# Fitting an antibody to a Streptomyces response regulator

The target is a Streptomyces response regulator transcription factor, or possibly one domain of it: MRELSAREREIAHLVGRGLTNKEIGKELFVSSKTVEQHLSHVYEKLALTNRRELRDHVQRGILTQGN

The binder is an antibody Fv, and its starting heavy and light chains are: VH: EVQLVQSGAEVKKPGDSLKISCKGSGYTFTSYSIGWVRQKPGKGLEWMGIIDADSSTKRYSPSSLGQVSISVDKSISTAYLQWSSLKASDTAMYYCARDIRDDDDEPVDMVFDYWGQGTLVTVSS VL: QSVLTQPPSVSAAPGQKVTISCSGSNSDIGLDPVSWYQQLPETAPKLLIYENKKLSSGIPDRFSGSKSGTSATLGITGLQTGDEADYYCGTFDDDIVDLVFGTGTKVTVL

Structure prediction before any mutation:
């Protein structure tokens, strides 16, 4: 399983907070198309299939990291 | 006509404070973001940061974080770049630039279509 | 940190074609859209190309952009003396989440 880039981690974190692609784009000053392209790579790297699985994955990772 | 008009050239000494301005006209200021780009003498372009003119959400480059402050006053359609203590290495041309928006008013990846004329800041001891 | 490398200079006679490469050492340039700017002497940068290949308003189609893999290319055909300028690519750096400009290319018309 490949590691996420810093940019992919930031986008994944915002998905974990419940933001839409448009909201992420406003936060990061990028198009929603660019957000989706990075999310496609995040799904591949983490062996996930959809946004719900990513959100759950990040929320489990936040609990592990935030001790 | 879309215009970004920057404040005039500055000659300063190390340790001086400075605030330079970028006034937008000919468009709805709060619908766009303003980026700041510096160019040191004889060098290339360096992105410093960007601010959303409505929300004041902002991002800084690593080299600018903690070194300058970016702000807006949307009531007068003006963005600012500010130093509390200038260094000789801050000598540069400083440009403000407006980002491009698509038909749905979404950001287009920090692409800048309109640029100010630049503000030359010279810092010498 | 990633560097967007461009050749320092290119030159050609009037009417000829030049190309300018923009290369990164990471996957950013493969995913993120690339823009190109022209800076004429003593002036602010001017947007030429965005989203890899879209011409900015008022830019003649002698200018073109493309992207393949981790590299992007600006093409200028029908080279004119007014094209003598510095040219910069721009895209995002995945590692620092930052907009990065290329090292710049001076175009000289012979």
């Amino acid at each position: 399983m490949r590691e996420l880039s810093a940019r992919e981690r930031e986008i994944a974190h915002l998905v974990g907070r419940g933001l839409t692609n448009k909201e992420i784009g406003k936060e990061l000053f990028v198009s929603s198309k660019t957000v989706e392209q990075h999310l496609s790579h995040v799904y591949e790297k983490l062996a996930l299939t959809n946004r719900r699985e990513l959100r759950d994955h990040v929320q489990r990772g936040i609990l592990t990291q935030g001790n | 006509e879309v215009q970004l008009v920057q404040s005039g050239a500055e000659v300063k000494k190390p340790g001086d404070s400075l605030k330079i301005s970028c006034k937008g006209s000919g468009y709805t200021f709060t619908s766009y973001s303003i980026g700041w780009v510096r160019q040191k003498p004889g060098k290339g372009l360096e992105w410093m940061g960007i601010i959303d003119a409505d929300s004041s959400t902002k991002r800084y480059s690593p080299s600018s974080l903690g070194q300058v402050s970016i702000s807006v006053d949307k009531s007068i359609s003006t963005a600012y770049l500010q130093w509390s203590s200038l260094k000789a290495s801050d000598t540069a041309m400083y440009y403000c630039a407006r980002d491009i928006r698509d038909d749905d008013d979404e950001p287009v990846d920090m692409v800048f279509d309109y640029w100010g004329q630049g503000t030359l800041v010279t810092v010498s001891s | 940190q990633s560097v967007l490398t461009q050749p320092p200079s290119v030159s050609a006679a009037p009417g000829q074609k030049v190309t300018i490469s923009c290369s990164g050492s990471n996957s950013d340039i493969g995913l993120d859209p690339v823009s190109w700017y022209q800076q004429l002497p003593e002036t602010a940068p001017k947007l030429l190309i965005y989203e890899n290949k879209k011409l900015s308003s008022g830019i003649p189609d002698r200018f073109s952009g493309s992207k393949s893999g981790t590299s992007a290319t600006l093409g200028i055909t029908g080279l004119q003396t007014g094209d003598e300028a510095d040219y910069y690519c721009g895209t995002f750096d995945d590692d620092i989440v930052d907009l990065v400009f290329g090292t710049g290319t001076k175009v000289t018309v012979l």

The heavy chain meets a target loop carrying Phe29, Val30 and Ser31, and reaches the target's Glu10, Lys22, Ser32 and Thr34. The light chain mainly faces helical target residues Ala6, Arg7, His38 and His41. Numbering is sequential along each chain, and residues without a chain label are the target's.

All structures here are computed, and every binding outcome is predicted from them rather than measured.

## 1. Heavy-chain Glu106Asn and Asp109Lys

In CDR-H3, heavy-chain Glu106 touches Lys22 and hydrogen-bonds to Ser32, while heavy-chain Asp109 hydrogen-bonds to Ser31 and Thr34. The predicted effect of replacing both is strongly unfavorable. No reliable binding arrangement emerges. Lysine cannot accept hydrogen bonds as aspartate does, which may matter, but either replacement could be responsible.

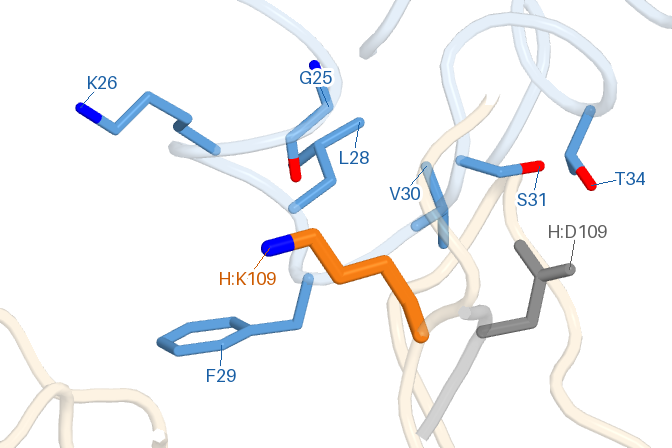
Heavy-chain Asp109Lys overlaid on the earlier pose near Ser31 and Thr34, with the old side chain gray, the new one orange and target residues blue. These views use one predicted model apiece and draw its polar contacts as dashes; the text goes by what most predictions agree on, which may be fewer bonds.

## 2. Light-chain Phe92Tyr

Light-chain Phe92, in CDR-L3, rests against Arg7 and Val30. Introducing tyrosine leaves predicted affinity about the same, and the starting design stays. The new ring keeps Arg7 but loses Val30, suggesting that the latter contact is dispensable.

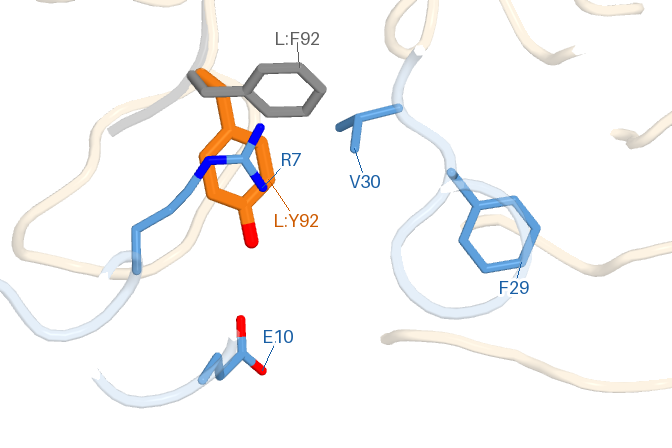
Light-chain Phe92Tyr with Arg7, Glu10, Phe29 and Val30.

## 3. Heavy-chain Ile50Leu and Thr57Met

Heavy-chain Ile50 and Thr57, in CDR-H2, both touch Phe29. The doubly replaced form is predicted to perform far worse than the starting design. The model cannot place it with confidence. Both replacements remove a beta-branched side chain, and either might spoil the fit around the target's ring.

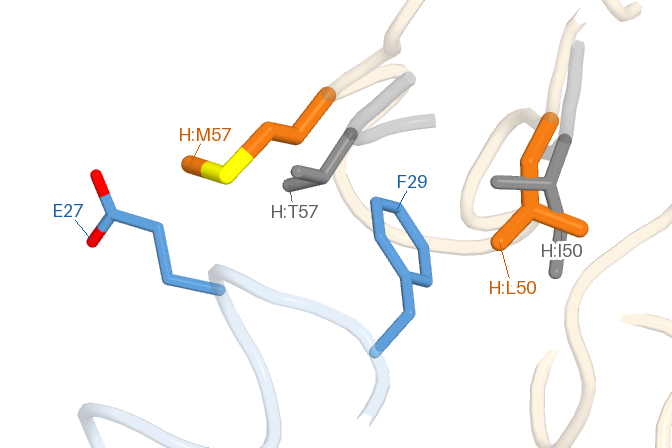
Heavy-chain Ile50Leu and Thr57Met with Glu27 and Phe29.

## 4. Heavy-chain Asp109Pro and light-chain Asp32Tyr

Heavy-chain Asp109 bonds to Ser31 and Thr34, and light-chain Asp32, in CDR-L1, hydrogen-bonds to His38. Our model suggests that these replacements severely hinder recognition. It finds no dependable complex. Proline constrains the backbone and tyrosine adds bulk, but their effects cannot be separated.

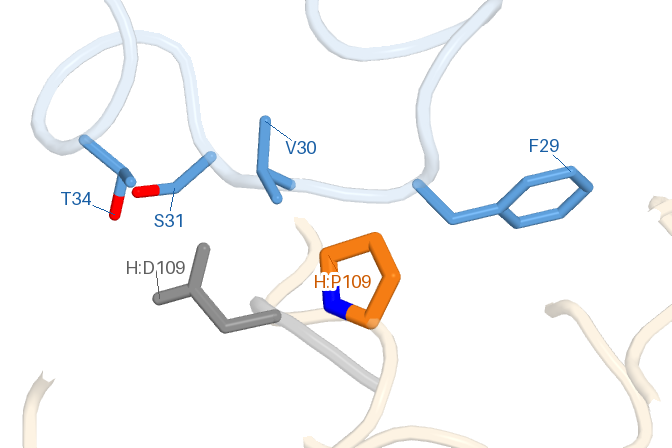
Heavy-chain Asp109Pro with Phe29, Val30, Ser31 and Thr34.

## 5. Heavy-chain Glu106His

Heavy-chain Glu106, which contacts Lys22 and Ser32, changes alone. Predicted binding after Glu106His is reduced. Histidine still touches Lys22 but makes no hydrogen bond to Ser32. Giving up a negative charge beside a lysine is a plausible cost.

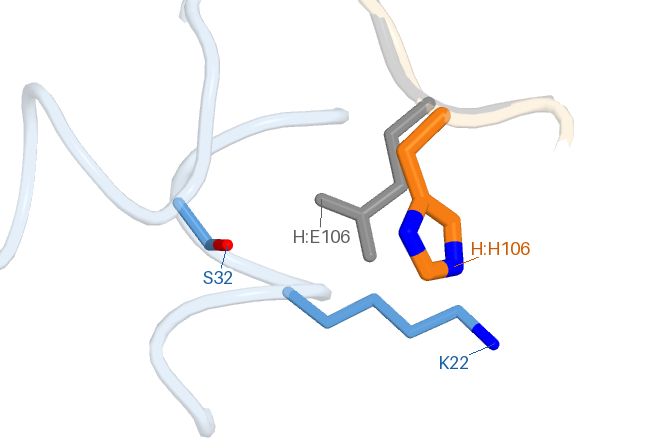
Heavy-chain Glu106His with Lys22 and Ser32.

## 6. Heavy-chain Asp109Glu

Heavy-chain Asp109, the partner of Ser31 and Thr34, grows by one methylene. The predicted effect is unfavorable. Glutamate loses the hydrogen bonds and lies against Val30. The longer chain probably overshoots, leaving a charge unpaired near a nonpolar surface.

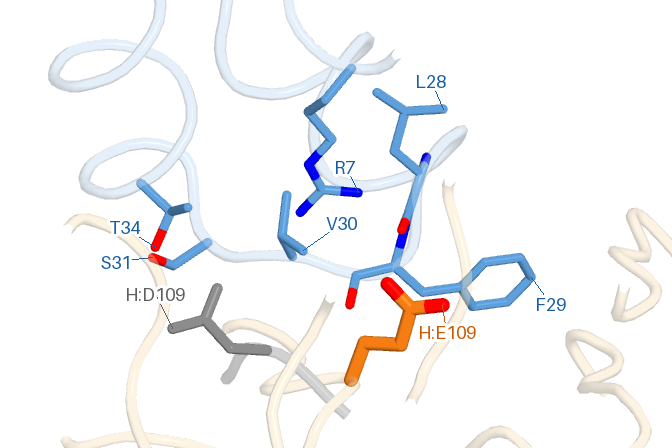
Heavy-chain Asp109Glu with Val30, Ser31 and Thr34.

## 7. Light-chain Leu31Tyr

Light-chain Leu31, in CDR-L1, touches His38 and His41. Introducing tyrosine increases predicted affinity, making this the best design so far. The ring contacts only His41, while light-chain Asp94 gains a backbone hydrogen bond with Ala6. The benefit may come from ring-to-ring packing or from a small resettling of the light chain.

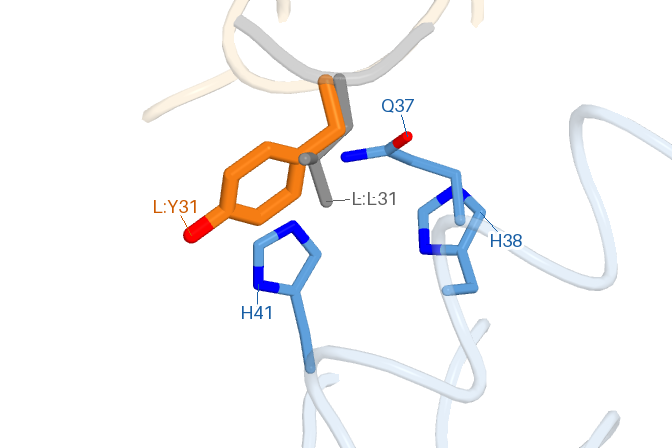
Light-chain Leu31Tyr with Gln37, His38 and His41.

## 8. Heavy-chain Pro107Gly and Asp109Asn

Heavy-chain Pro107 lies against Phe29 and Val30, and heavy-chain Asp109 bonds to Ser31 and Thr34. This variant is predicted to perform far worse than the best design so far. Its placement on the target is unresolved. Glycine may loosen CDR-H3, and asparagine may weaken its polar contacts.

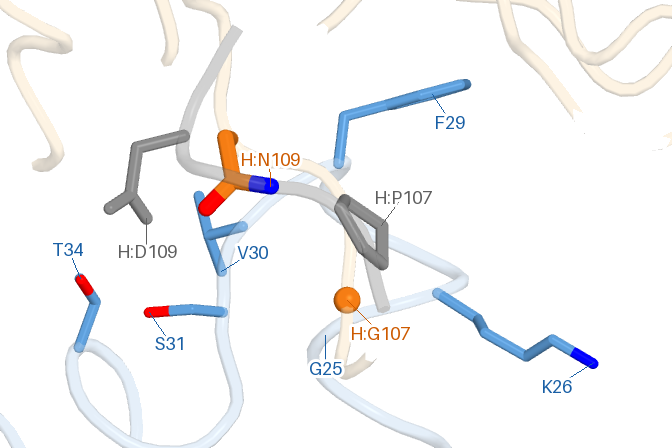
Heavy-chain Pro107Gly and Asp109Asn overlaid on the earlier pose near Phe29, Val30, Ser31 and Thr34.

## 9. Heavy-chain Thr57Ile and light-chain Val97Leu

Heavy-chain Thr57 touches Phe29, and light-chain Val97, in CDR-L3, touches Ala6 and Arg7. Our model suggests that the pair enhances recognition, and both are carried forward. Isoleucine stays on Phe29, and leucine extends its reach to Glu10. Heavy-chain Asp109 loses a hydrogen bond to Ser31, and light-chain Phe92 leaves Val30. Fuller nonpolar packing probably outweighs these losses, though neither replacement can take the credit alone.

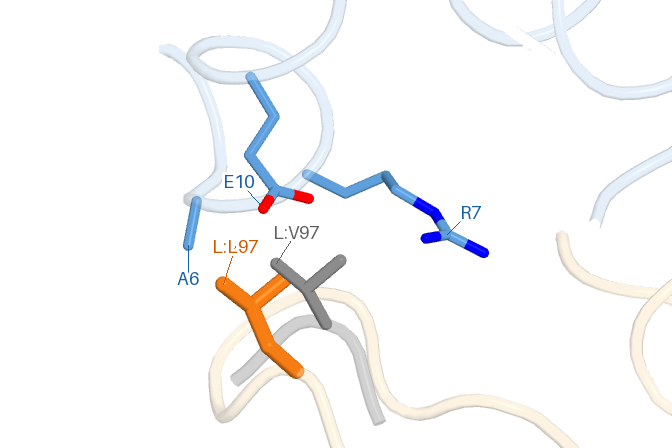
Light-chain Val97Leu with Ala6, Arg7 and Glu10.

## 10. Heavy-chain Pro107Ala

Heavy-chain Pro107 contacts Phe29 and Val30 and shares a backbone hydrogen bond with Ser31. Predicted binding after Pro107Ala is reduced. Alanine only grazes Ser31, although heavy-chain Arg101 now reaches Phe29 and heavy-chain Asp109 regains its Ser31 bond. Proline likely provides both packing surface and loop shape.

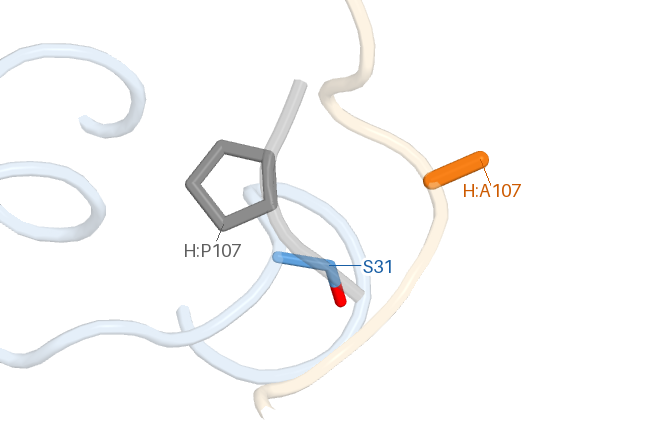
Heavy-chain Pro107Ala near Ser31, with the old binder overlaid on the new pose.

## 11. Heavy-chain Asp104Asn and light-chain Leu97Phe

Heavy-chain Asp104 has no lasting target contact, while light-chain Leu97 meets Ala6, Arg7 and Glu10. The predicted effect of replacing both is strongly unfavorable. Asparagine gains a backbone-mediated hydrogen bond to Lys22, and phenylalanine touches Arg7 and Leu28. Light-chain Asp94 takes over the His38 bond from light-chain Asp32, while light-chain Tyr31 loses His41 and heavy-chain Met110 loses its Phe29 packing. The larger ring may disturb the interface, but it is not tested alone.

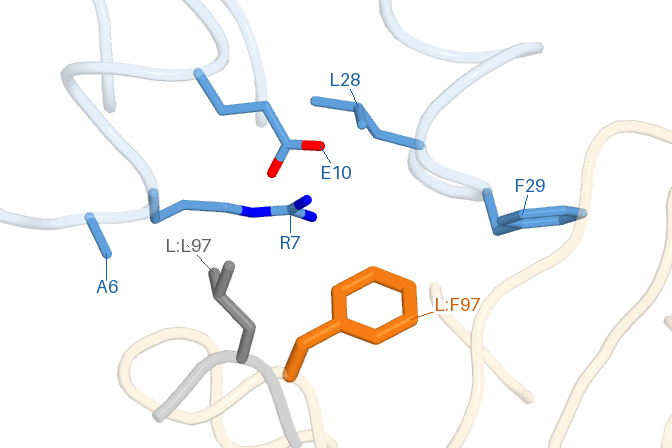
Light-chain Leu97Phe with Ala6, Arg7, Glu10 and Leu28.

## 12. Heavy-chain Arg59Gln and light-chain Leu97Ala

Heavy-chain Arg59, in CDR-H2, forms a salt bridge with Glu10, touches Leu28 and Phe29, and sits near the like-charged Arg7. Light-chain Leu97 covers Ala6, Arg7 and Glu10. Introducing glutamine and alanine greatly decreases predicted affinity. Glutamine keeps only Phe29, alanine makes no lasting contact, and CDR-H3 loses packing against Lys22 and Val30. Shortening both side chains probably leaves this region underfilled.

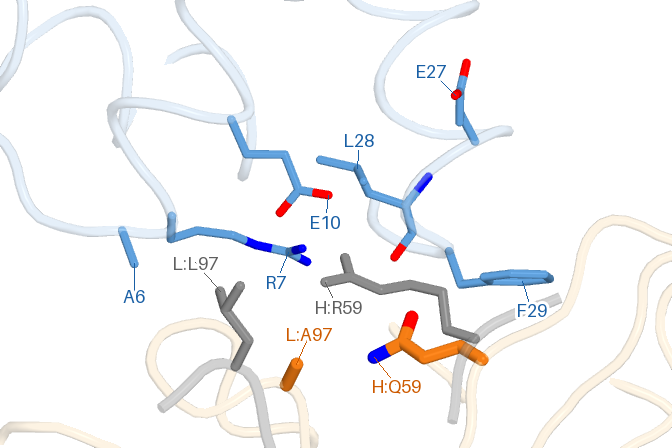
Heavy-chain Arg59Gln and light-chain Leu97Ala with Ala6, Arg7, Glu10, Leu28 and Phe29.

## 13. Heavy-chain Asp105Gly and light-chain Asp32Asn

Heavy-chain Asp105 has no regular target partner, and light-chain Asp32 hydrogen-bonds to His38. This form is predicted to outperform the best design so far, and both replacements are kept. Glycine stays clear of the target, while asparagine bonds to Arg7 and light-chain Asp94 picks up His38. Heavy-chain Asp109 recovers its Ser31 bond, heavy-chain Arg59 is no longer close to Arg7, and heavy-chain Glu106 loses Ser32. The rearranged polar network may explain the gain, as may added freedom in CDR-H3.

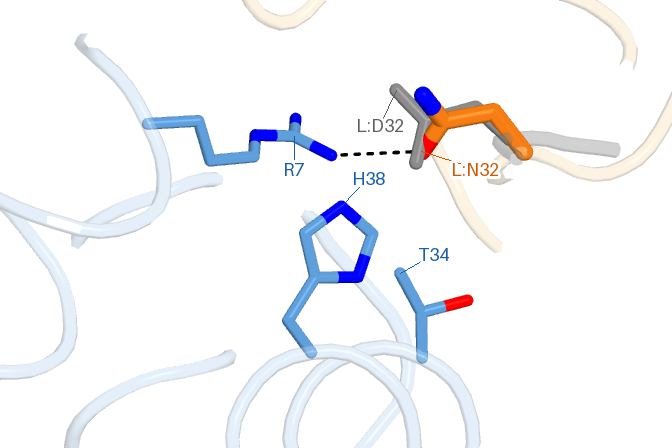
Light-chain Asp32Asn with Arg7, Thr34 and His38.

## 14. Heavy-chain Asp99Gln and Val108Phe

In CDR-H3, heavy-chain Asp99 makes no persistent contact and heavy-chain Val108 just brushes Ser31. Our model suggests that the replacements hardly affect recognition, and they are not kept. Both new side chains only skim the Phe29 loop. Heavy-chain Pro107 moves from Phe29 to Gly25 and Lys26, and heavy-chain Met110 loses its backbone bond to Phe29, so gains and losses may cancel.

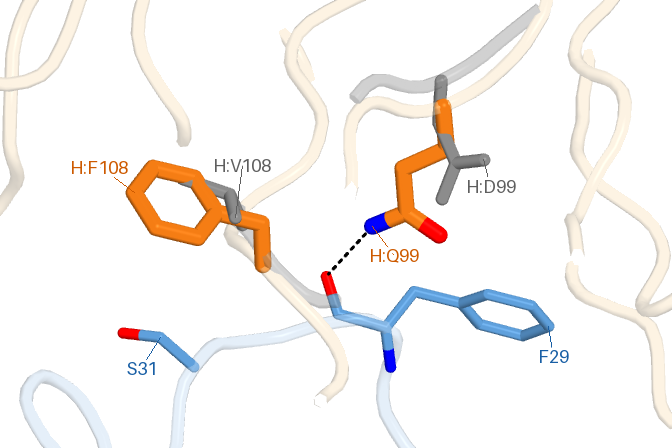
Heavy-chain Asp99Gln and Val108Phe with Phe29 and Ser31.

## 15. Heavy-chain Asp109Ile and light-chain Asp94Asn

Heavy-chain Asp109 bonds to Ser31 and Thr34. Light-chain Asp94, in CDR-L3, has backbone bonds with Ala6 and Arg7, a salt bridge with Arg7 and a hydrogen bond to His38. Predicted binding after both replacements is essentially unchanged, and neither is kept. Asparagine retains the hydrogen bonds but not the salt bridge, and light-chain Asn32 also loses Arg7. Isoleucine lies against Val30, as glutamate did, but without a charge. That nonpolar contact, with new heavy-chain contacts to Glu27 and Ser31, may offset the lost bonds.

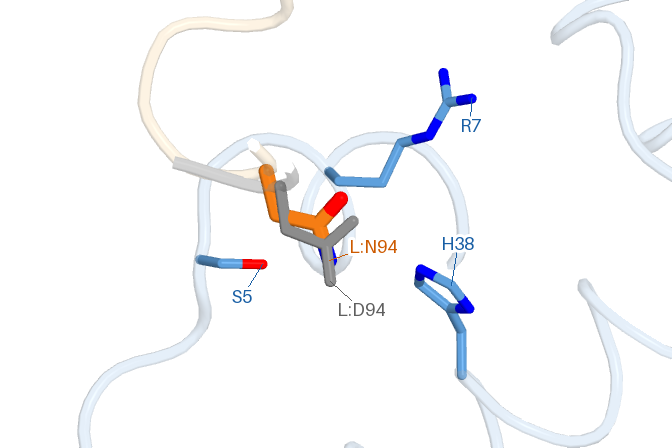
Light-chain Asp94Asn with Ser5, Arg7 and His38.

## 16. Light-chain Lys53Asp

Light-chain Lys53, in CDR-L2, does not engage the target. Reversing its charge has no appreciable predicted effect, so lysine stays. Aspartate makes no lasting contact either, and the position is probably too distant to matter.

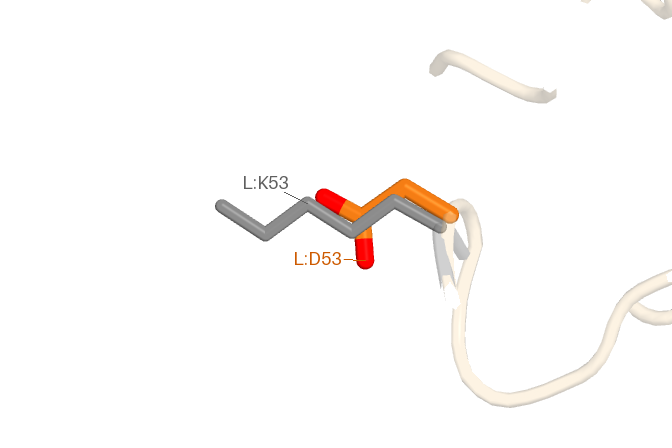
Light-chain Lys53Asp, with no target residue close enough to draw.

## 17. Heavy-chain Ser33Asn and Arg59Glu

Heavy-chain Ser33, in CDR-H1, touches Phe29, and heavy-chain Arg59 contacts Glu10, Leu28 and Phe29. Introducing both replacements sharply decreases predicted affinity. The antibody shifts, and neither new residue holds a contact. Heavy-chain Asp52 leaves Phe29, and the light chain loses polar links to Arg7. Repulsion from Glu10 is a plausible cause, as is crowding of Phe29 by asparagine.

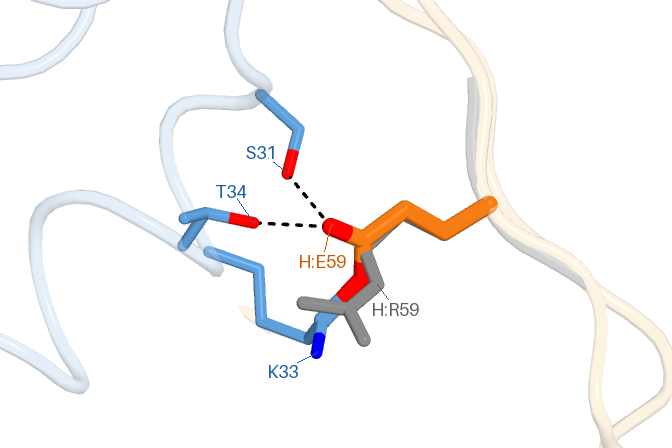
Heavy-chain Arg59Glu with Ser31, Lys33 and Thr34, the old binder overlaid on the new pose.

## 18. Heavy-chain Arg59Phe and light-chain Tyr31Met

Heavy-chain Arg59 pairs with Glu10 and touches Leu28 and Phe29, while light-chain Tyr31 rests on His41. This form is predicted to perform on a par with the best design so far, which stays. Phenylalanine touches Phe29, and methionine spans His38 and His41. The salt bridges to Glu10 and Arg7 disappear, as does the bond from light-chain Asn32 to Arg7, so nonpolar packing may be compensating.

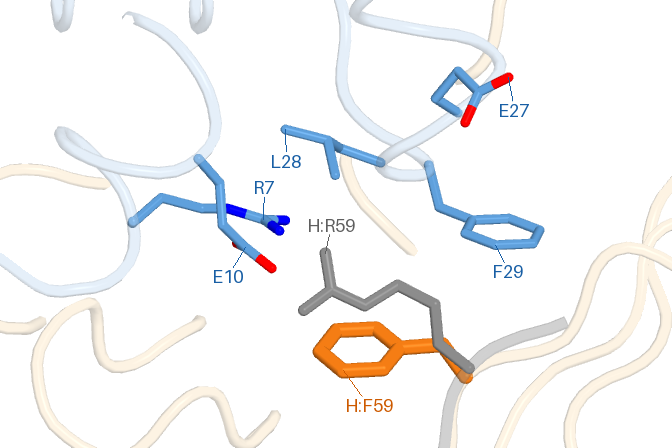
Heavy-chain Arg59Phe with Arg7, Glu10, Leu28 and Phe29.

## What this target wants

Variant 13 is the best overall, with a confidently modeled interface and predicted binding far better than the start. It carries heavy-chain Thr57Ile and Asp105Gly and light-chain Leu31Tyr, Asp32Asn and Val97Leu.

Its sequences are: VH: EVQLVQSGAEVKKPGDSLKISCKGSGYTFTSYSIGWVRQKPGKGLEWMGIIDADSSIKRYSPSSLGQVSISVDKSISTAYLQWSSLKASDTAMYYCARDIRDDDGEPVDMVFDYWGQGTLVTVSS VL: QSVLTQPPSVSAAPGQKVTISCSGSNSDIGYNPVSWYQQLPETAPKLLIYENKKLSSGIPDRFSGSKSGTSATLGITGLQTGDEADYYCGTFDDDILDLVFGTGTKVTVL

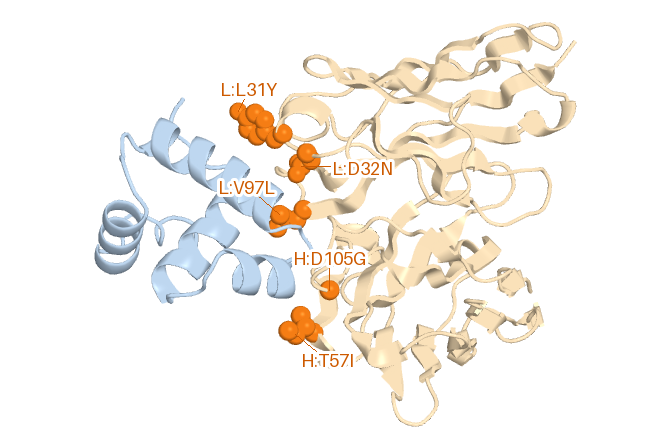
The final complex, with the target pale blue, the binder pale orange and side chains that differ from the start as orange spheres.

The predictions favor a close fit around the target's Phe29, formed by heavy-chain Ser33, Ile50, Asp52, Ile57, Arg59, Pro107 and Met110. Within it, they favor proline at 107 and a large side chain at 59, either arginine facing Glu10 or, in one paired variant, phenylalanine. Nearby, heavy-chain Asp109 suits Ser31 and Thr34, although isoleucine is tolerated in one pairing. Glutamate is preferred to histidine at heavy-chain 106.

On the light chain, the predictions favor tyrosine at 31 against His41, an aromatic ring at 92 against Arg7, and a medium-sized aliphatic residue at 97. Light-chain Asn32 and Asp94 supply hydrogen bonds around Ala6, Arg7 and His38, and neither salt bridge in the interface appears indispensable.

The predictions argue most directly against heavy-chain His106, Ala107 and Glu109. With less certainty, because these replacements come in pairs, they discourage lysine, proline or asparagine at heavy-chain 109, glycine at heavy-chain 107, glutamine or glutamate at heavy-chain 59, alanine or phenylalanine at light-chain 97, and heavy-chain Leu50 together with Met57.